Engineer: The target is the lipoprotein-releasing system ATP-binding protein LolD from Chloroflexota: MAELLVQIEDVSKEYIAGAVRVIALQEISLTVERGEFLAIVGPSGSGKTTLLNLIGALDRPTRGRVVVDGIDLGALRGDRLADFRRERIGFVFQLFHLVPDLTALENVMLPLIPYRRQLKFNLEQRARALLEAVGLGNRMRHLPGQLSGGEQQRVAIARALIGNPRLLLADEPTGNLDSQTGKEIVELLRRLNREQGLTVIVTTHNPEIVAWSDRVVRLRDGRIVTA

The starting nanobody, numbered sequentially along its chain, is: EVQLVESGGGLVQPGGSLTLSCAASGFDFSSSPLAWYRQAPGKKRELVAGINSQGDAFYMDSVKGRFTISRDNAKNSVYLQMNSLRAEDTAVYYCATAIPVDDDSGDDDDYEILWGQGTLVTVSS

In silico complex, binder last:
């Protein structure tokens, strides 16, 4: 309870496409401890991204319950669910999803700009500090097109941290990077996990992330298989 | 058979040095990433250092500058040189790697962690 950050209880997820029912997840139960670095692995189509989206409150389970940071996500609706995501959860994606017309600094600030009057801190100052922490102190004014893939992923990581979340969800964070750059991103994620006590859940095919994770959970055909 | 076997642990005084070894067998060592973890009494197992197949190493802040990870692909071995040891380094040390799961002929290979049995390091005055 106090040591658990994520509790997934008998979760299933189904989609209906015309006359066909697509089962993405079946009877998933999983817990993640605070400060844990967890890797989720499995072949394409096994349900990894679907599971990450349910934990991150980007989608709802068809059945079962997801509890994050002590809050049952099923009890939240509309603005309260959006507030929870913004305040507790950071996301990192394989394809970065940076806004190309905004600088690195502006991209990092973006998730909180609509809420700026409610913040108890200076948004730009925090965004600058985060960019410095990810090694981009001298690239804050650059557009994504002026940044390498590794630099873009560092911006995306800083953006994910702007709300000071307790949980970081990373979907194939090194999948679009060369080996050396991927190593640097893994080291950054592990540093954030250790130094800030950040709980990290990563989906990956990268053996370095797997070897350097606290625990590995494998998915196949929407089910957890024992490793 | 696939396994990792750690050795080299023991009792050492603060400020001392110790070298841990991990012998690997039954998998393609030269292509595999390696790591050292440790578990102090009453604490969770924590990552200490890692090294990829190309020999690039990284270290957690608690050990950076004092520990060195290295690999010898000819001997299928990974090492942890521990210098300037402190009482808080007392732990069981584990070698780990990622090995592929051969579950079908698809192109989406997955990995699992293979753990050694551990070797105890005690740092005591």
């Amino acid at each position: 309870m106090a040591e658990l950050l994520v509790q997934i209880e008998d979760v299933s997820k189904e989609y209906i496409a015309g006359a066909v029912r697509v089962i993405a997840l079946q009877e998933i139960s999983l817990t993640v401890e605070r400060g844990e670095f967890l890797a989720i692995v499995g072949p394409s189509g096994s349900g990894k991204t679907t599971l990450l989206n349910l934990i991150g409150a980007l989608d709802r389970p068809t059945r079962g319950r997801v509890v994050v940071d002590g809050i049952d996500l099923g009890a939240l609706r509309g603005d309260r669910l959006a507030d929870f995501r913004r305040e507790r959860i950071g996301f990192v994606f394989q394809l970065f999803h940076l806004v190309p017309d905004l600088t690195a600094l502006e991209n990092v600030m973006l998730p909180l700009i609509p809420y700026r009057r409610q913040l108890k801190f200076n948004l730009e100052q925090r965004a600058r500090a985060l960019l410095e922490a990810v090694g981009l102190g001298n690239r804050m004014r650059h557009l994504p097109g002026q940044l390498s893939g590794g630099e873009q992923q560092r911006v995306a990581i800083a953006r994910a941290l702007i709300g000071n979340p307790r949980l970081l969800l990373a979907d194939e964070p090194t999948g679009n990077l060369d080996s050396q750059t991927g190593k640097e991103i893994v080291e950054l994620l592990r540093r954030l996990n250790r130094e800030q006590g950040l709980t990290v859940i990563v989906t990956t095919h990268n053996p370095e992330i797997v070897a350097w994770s606290d625990r590995v959970v494998r998915l196949r055909d929407g089910r957890i298989v024992t490793a | 058979e696939v396994q990792l076997v750690e050795s080299g642990g023991g009792l050492v005084q603060p400020g001392g040095s110790l070298t841990l070894s991990c012998a690997a067998s039954g998998f393609d060592f030269s292509s595999s990433p390696l790591a050292w973890y440790r578990q102090a009494p009453g604490k969770k197992r924590e990552l200490v250092a890692g090294i990829n197949s190309q020999g690039d190493a990284f270290y957690m802040d608690s050990v950076k500058g004092r520990f060195t990870i290295s690999r010898d692909n000819a001997k299928n071995s990974v090492y942890l040189q521990m210098n300037s040891l402190r009482a808080e380094d007392t732990a069981v040390y584990y070698c780990a790697t990622a090995i592929p799961v051969d579950d079908d002929s698809g192109d989406d290979d997955d990995y699992e962690i293979l753990w050694g049995q551990g070797t105890l390091v005690t740092v005591s005055s």

Analyst: All structures and binding effects discussed here are computed, not measured.

Engineer: The first trial is Thr97Trp in the binder's CDR3, where threonine only grazes target Ala211. What happens?

Analyst: Computed binding goes down sharply, and no reliable bound arrangement emerges. There is probably too little room for tryptophan.

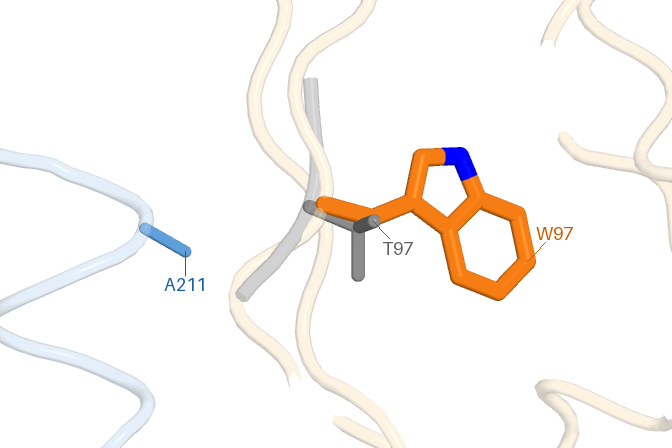
Thr97Trp beside target Ala211, with the old side chain gray, the new one orange and the target blue. In every panel, a dashed line is a polar contact in that particular model; the description keeps to bonds found in a majority of the models.

Engineer: What about Ile113Lys? This CDR3 isoleucine rests against target Val210 and Val216.

Analyst: It scores far above the start and becomes the incumbent. Lysine lies against target Ala211 and Val216 and hydrogen-bonds to the backbone of Val210, Ala211 and Ser213. A target helix ends here, so the positive amine plausibly caps its exposed carbonyls. Meanwhile, binder Asp110 replaces Glu112 in a salt bridge with target Arg218.

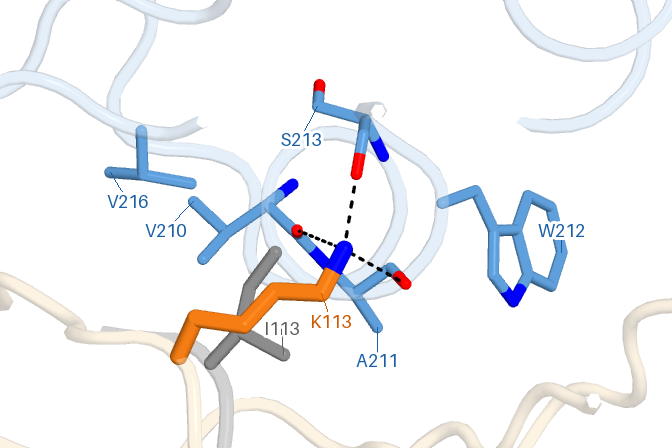
Ile113Lys with target Val210, Ala211, Ser213 and Val216.

Engineer: In CDR2, Asn52 now touches target Trp212. How does Asn52Lys fare?

Analyst: It is predicted to weaken binding greatly. Yet lysine gains a salt bridge with target Glu208 and hydrogen bonds to Ser179, while touching Lys183 and Trp212. Those gains don't explain the drop, though placing a positive charge beside target Lys183 may be costly.

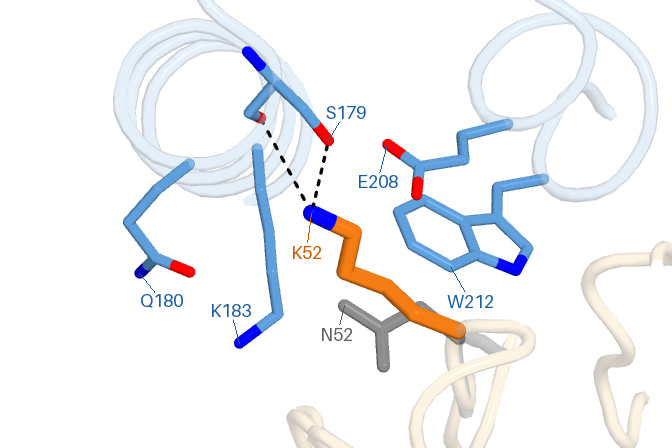
Asn52Lys with target Ser179, Lys183, Glu208 and Trp212.

Engineer: And Asp103Leu, replacing a CDR3 aspartate that forms a salt bridge with target Arg218?

Analyst: Computed binding is about unchanged, so the incumbent stays. Leucine finds no lasting partner, suggesting that the salt bridge contributes little.

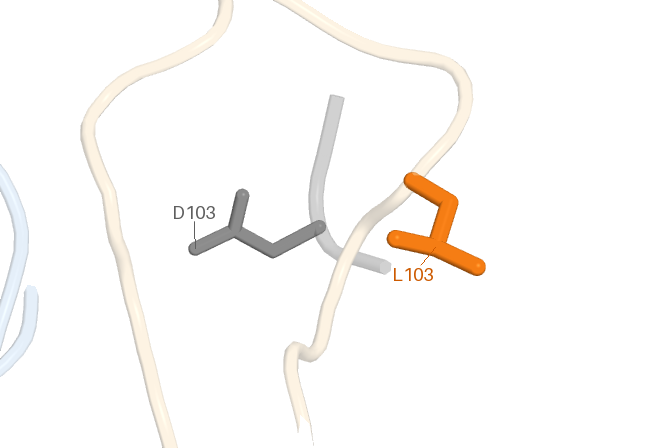
Asp103Leu, with the earlier binder overlaid on the new pose.

Engineer: Leu34 in CDR1 makes a backbone hydrogen bond to target Trp212. What does Leu34Ile do?

Analyst: It scores below the incumbent. The hydrogen bond disappears, and isoleucine only brushes Trp212. Branching closer to the main chain may shift the backbone out of position.

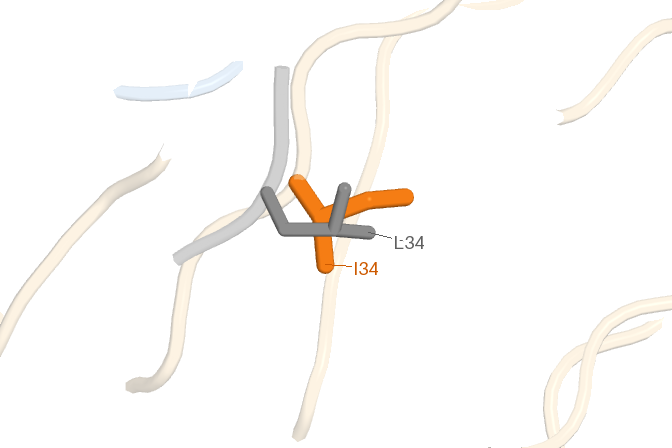
Leu34Ile in the binder's CDR1.

Engineer: How about Lys113Leu, where the binder's lysine bonds to the target backbone at the helix end?

Analyst: Computed binding goes down. Leucine keeps the contacts with target Ala211 and Val216, but its side chain cannot donate hydrogen bonds, which points to the amine as the useful part.

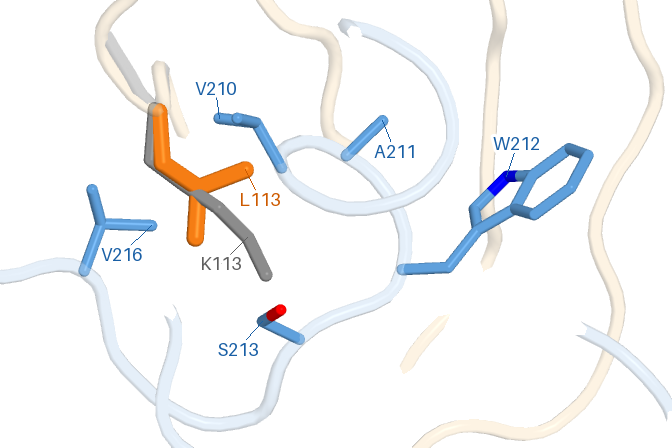
Lys113Leu with target Val210, Ala211, Ser213 and Val216.

Engineer: Phe58 in CDR2 sits against target Glu187 and Trp212. What comes of Phe58Leu?

Analyst: It is predicted to strengthen binding and joins Ile113Lys in the incumbent. Leucine touches the same residues, so its own contacts don't explain the gain. The smaller side chain may let the binder settle differently: binder Asn52 reaches target Glu208, Asp108 meets target Ser44, and Glu112 pairs with target Arg218 again. Some contacts also go, including binder Tyr37's hydrogen bond to the backbone of target Trp212.

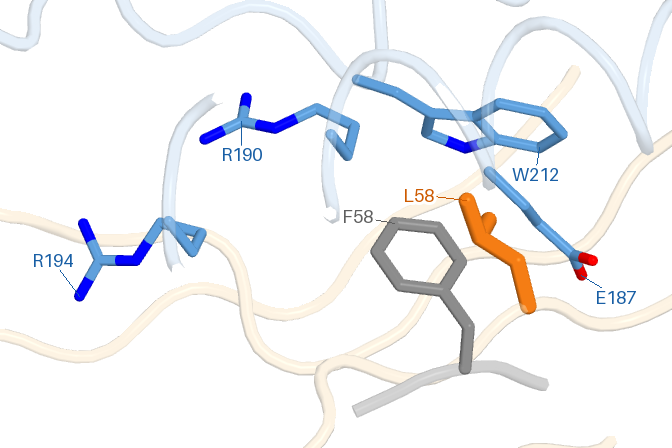
Phe58Leu with target Glu187, Arg190, Arg194 and Trp212.

Engineer: With Leu58 in place, what about Lys113Ile? It restores the binder's original residue where lysine bonds to target Val210, Ala211 and Ser213.

Analyst: That scores far below the incumbent. Isoleucine returns to target Val210 and Val216 without those hydrogen bonds, and binder Glu46 loses its salt bridge with target Arg194. Nonpolar contact seems a poor substitute for capping the helix.

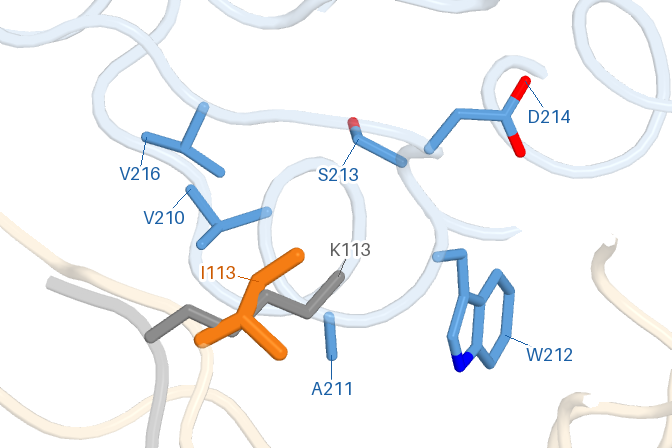
Lys113Ile with target Val210, Ala211, Ser213 and Val216.

Engineer: Gly50 in CDR2 has only faint contact with target Trp212. What does Gly50Lys give?

Analyst: Computed binding goes down steeply, and the binder can no longer be placed with confidence. Glycine may leave space for Trp212 that a long side chain would occupy.

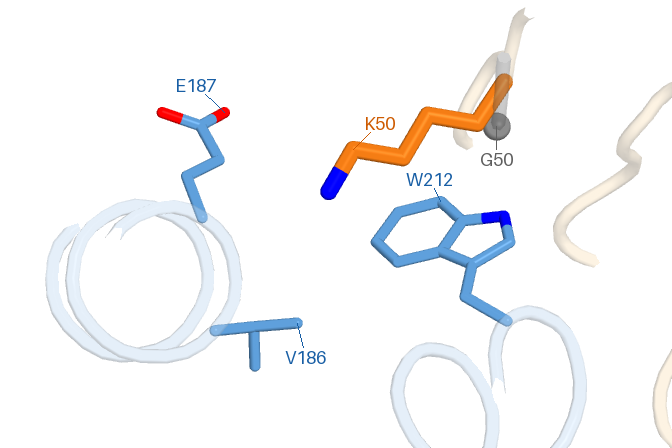
Gly50Lys with target Val186, Glu187 and Trp212.

Engineer: Lys113Phe puts an aromatic ring where the binder's lysine touches target Ala211 and bonds to the nearby backbone. How does it compare?

Analyst: It scores far below the incumbent, with no dependable model of the complex. The ring cannot replace the hydrogen bonds and may also be too bulky.

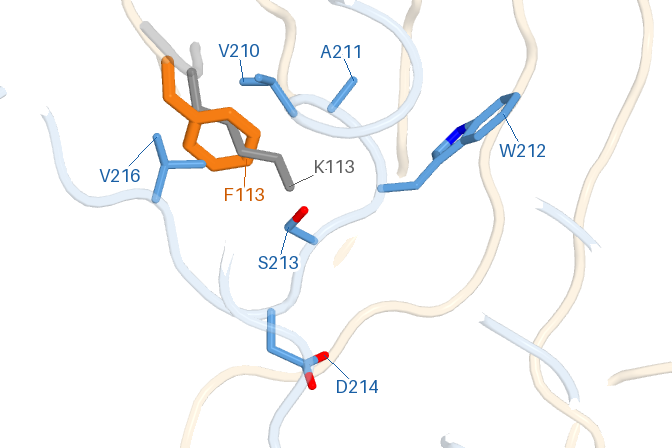
Lys113Phe with target Val210, Ala211, Ser213 and Val216.

Engineer: And Lys113Leu, replacing that same backbone-bonding lysine, now that the binder carries Leu58?

Analyst: Here it is predicted to weaken binding greatly. Leucine nestles against target Val210, Ala211 and Val216 but leaves the helix end uncapped, which is the likely cost. Binder Glu46 also loses its salt bridge with target Arg194, and Asp108 its hydrogen bonds to target Ser44.

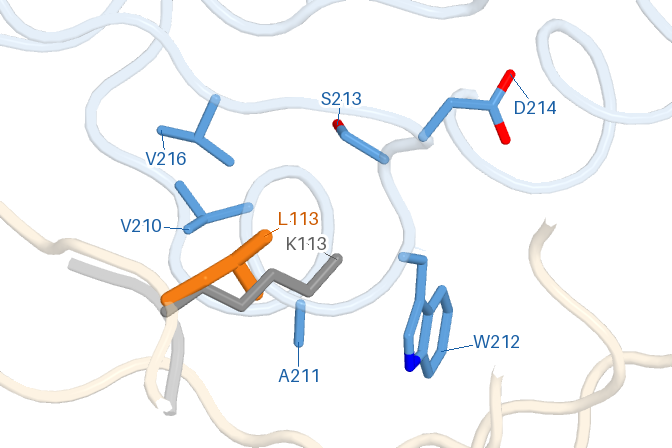
Lys113Leu with target Val210, Ala211, Asp214 and Val216.

Engineer: Binder Asp103 now just skims target Arg220. What happens with Asp103Pro?

Analyst: It scores about level with the incumbent and isn't kept. Proline makes no persistent target contact. This part of CDR3 apparently tolerates both a stiffer backbone and the loss of charge.

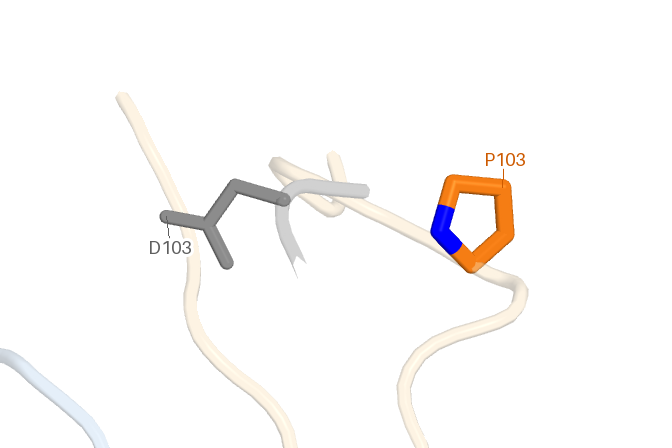
Asp103Pro, with the earlier binder overlaid on the new pose.

Engineer: What about Gly50Ile, at the binder glycine that grazes target Trp212?

Analyst: Computed binding goes down a long way. Isoleucine does press against Trp212, but the salt bridges from binder Glu46 to target Arg194 and from Glu112 to target Arg218 vanish. The added bulk may nudge the binder out of its seat.

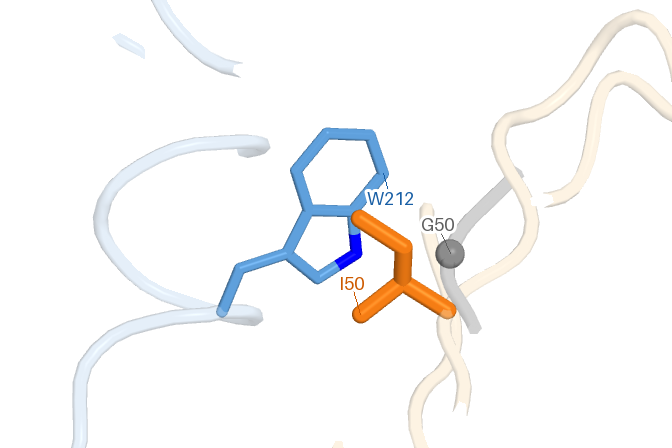
Gly50Ile beside target Trp212.

Engineer: Asp108 in CDR3 hydrogen-bonds to target Ser44 and touches His205. How does Asp108Asn do?

Analyst: Predicted binding holds roughly steady, and aspartate stays. Asparagine has no stable contact with the target, so those hydrogen bonds appear dispensable.

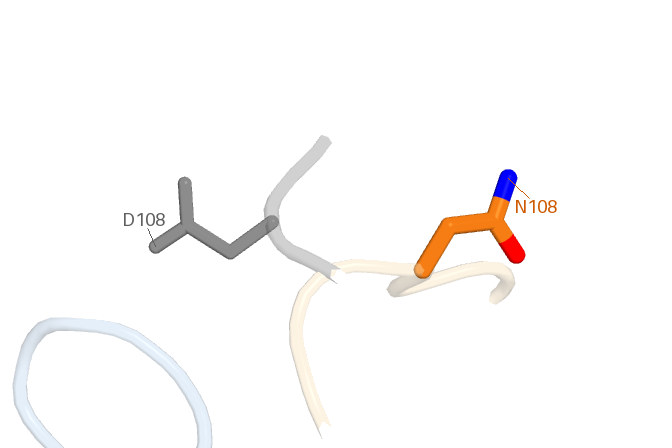
Asp108Asn, with the earlier binder overlaid on the new pose.

Engineer: Gly50Glu puts an acid where the binder's glycine lightly meets target Trp212. What is the result?

Analyst: It scores far below the incumbent and yields no trustworthy pose. Since positive, nonpolar and negative replacements all fare badly, the likely problem is size, or a backbone that needs glycine.

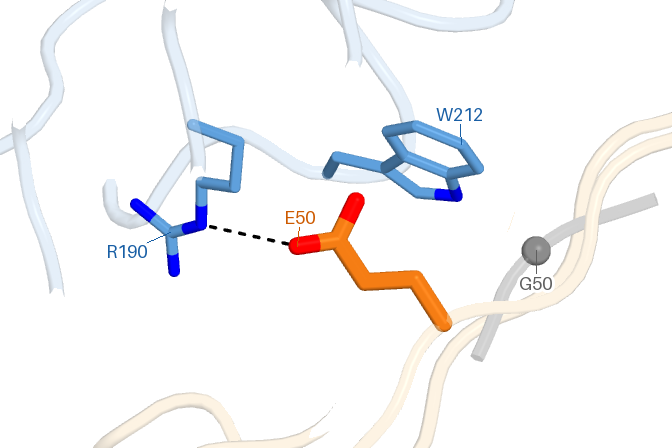
Gly50Glu with target Arg190 and Trp212.

Engineer: And Asp103Glu, lengthening the binder side chain that scarcely reaches target Arg220?

Analyst: Computed binding is essentially unchanged, so the incumbent stands. Glutamate forms a salt bridge with Arg220 while binder Glu112 loses its own with target Arg218. These may offset each other, though the leucine and proline results suggest that this position simply matters little.

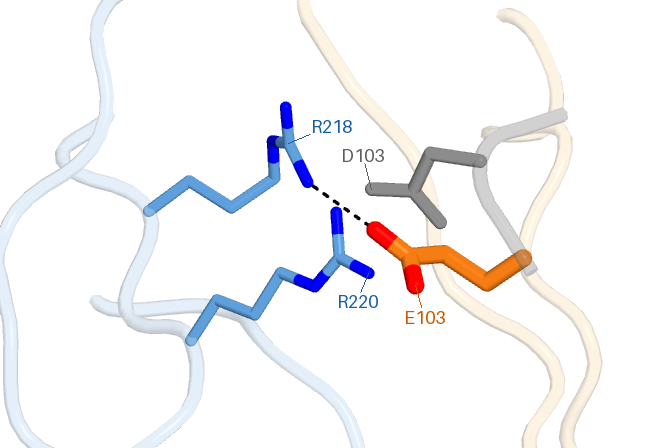
Asp103Glu with target Arg218 and Arg220.

Engineer: Ala98 in CDR3 lies against target Pro207 and Val210. What does Ala98Ser do?

Analyst: It scores about even with the incumbent and isn't adopted. Serine keeps those contacts, touches target Ala211 and hydrogen-bonds to the backbone of Pro207. That bond may only repay the cost of taking the hydroxyl out of water.

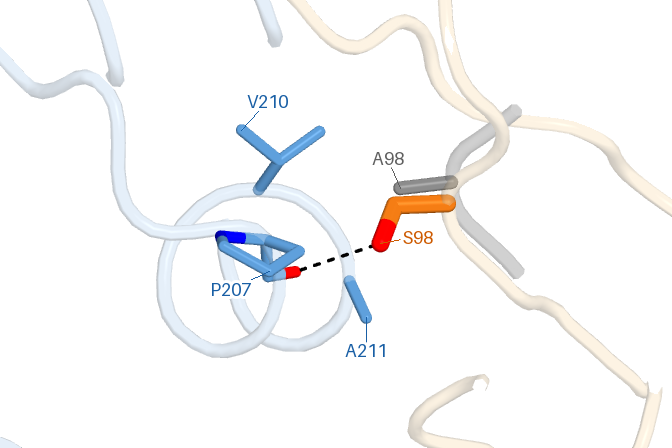
Ala98Ser with target Pro207, Val210 and Ala211.

Engineer: Which design is best overall?

Analyst: Ile113Lys/Phe58Leu, which scores far above the start and has a confidently predicted interface: EVQLVESGGGLVQPGGSLTLSCAASGFDFSSSPLAWYRQAPGKKRELVAGINSQGDALYMDSVKGRFTISRDNAKNSVYLQMNSLRAEDTAVYYCATAIPVDDDSGDDDDYEKLWGQGTLVTVSS

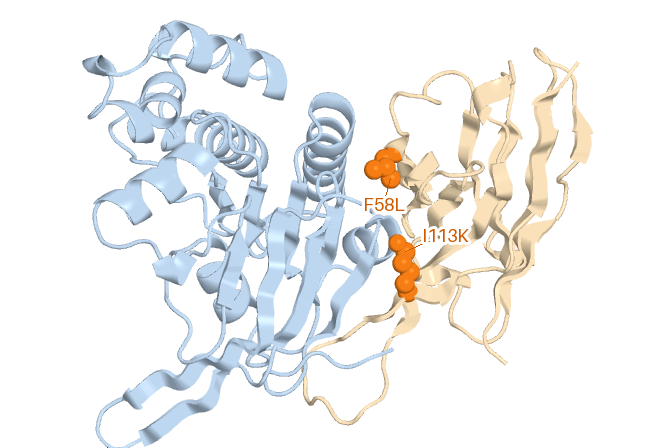
The whole complex, with the target pale blue, the binder pale orange and the Ile113Lys/Phe58Leu side chains as orange spheres.

Engineer: So what does this target want from a binder?

Analyst: The predictions favor a close fit around the target helix running from Pro207 to Trp212. The clearest preference is lysine at binder position 113, donating hydrogen bonds to the backbone at that helix's end. They also favor leucine over phenylalanine at 58, leucine over isoleucine at 34, and glycine at 50, all beside target Trp212. Binder Pro33, Tyr37 and Tyr111 line the same helix, while Lys44 and Glu46 form salt bridges with target Glu33 and Arg194, though no trial tests them.

The predictions argue against hydrophobic replacements at binder position 113, added bulk at 50, tryptophan at 97 and lysine at 52. The changes tried at 98, 103 and 108 make little difference, so an extra hydrogen bond or salt bridge is not by itself a reason to expect stronger binding.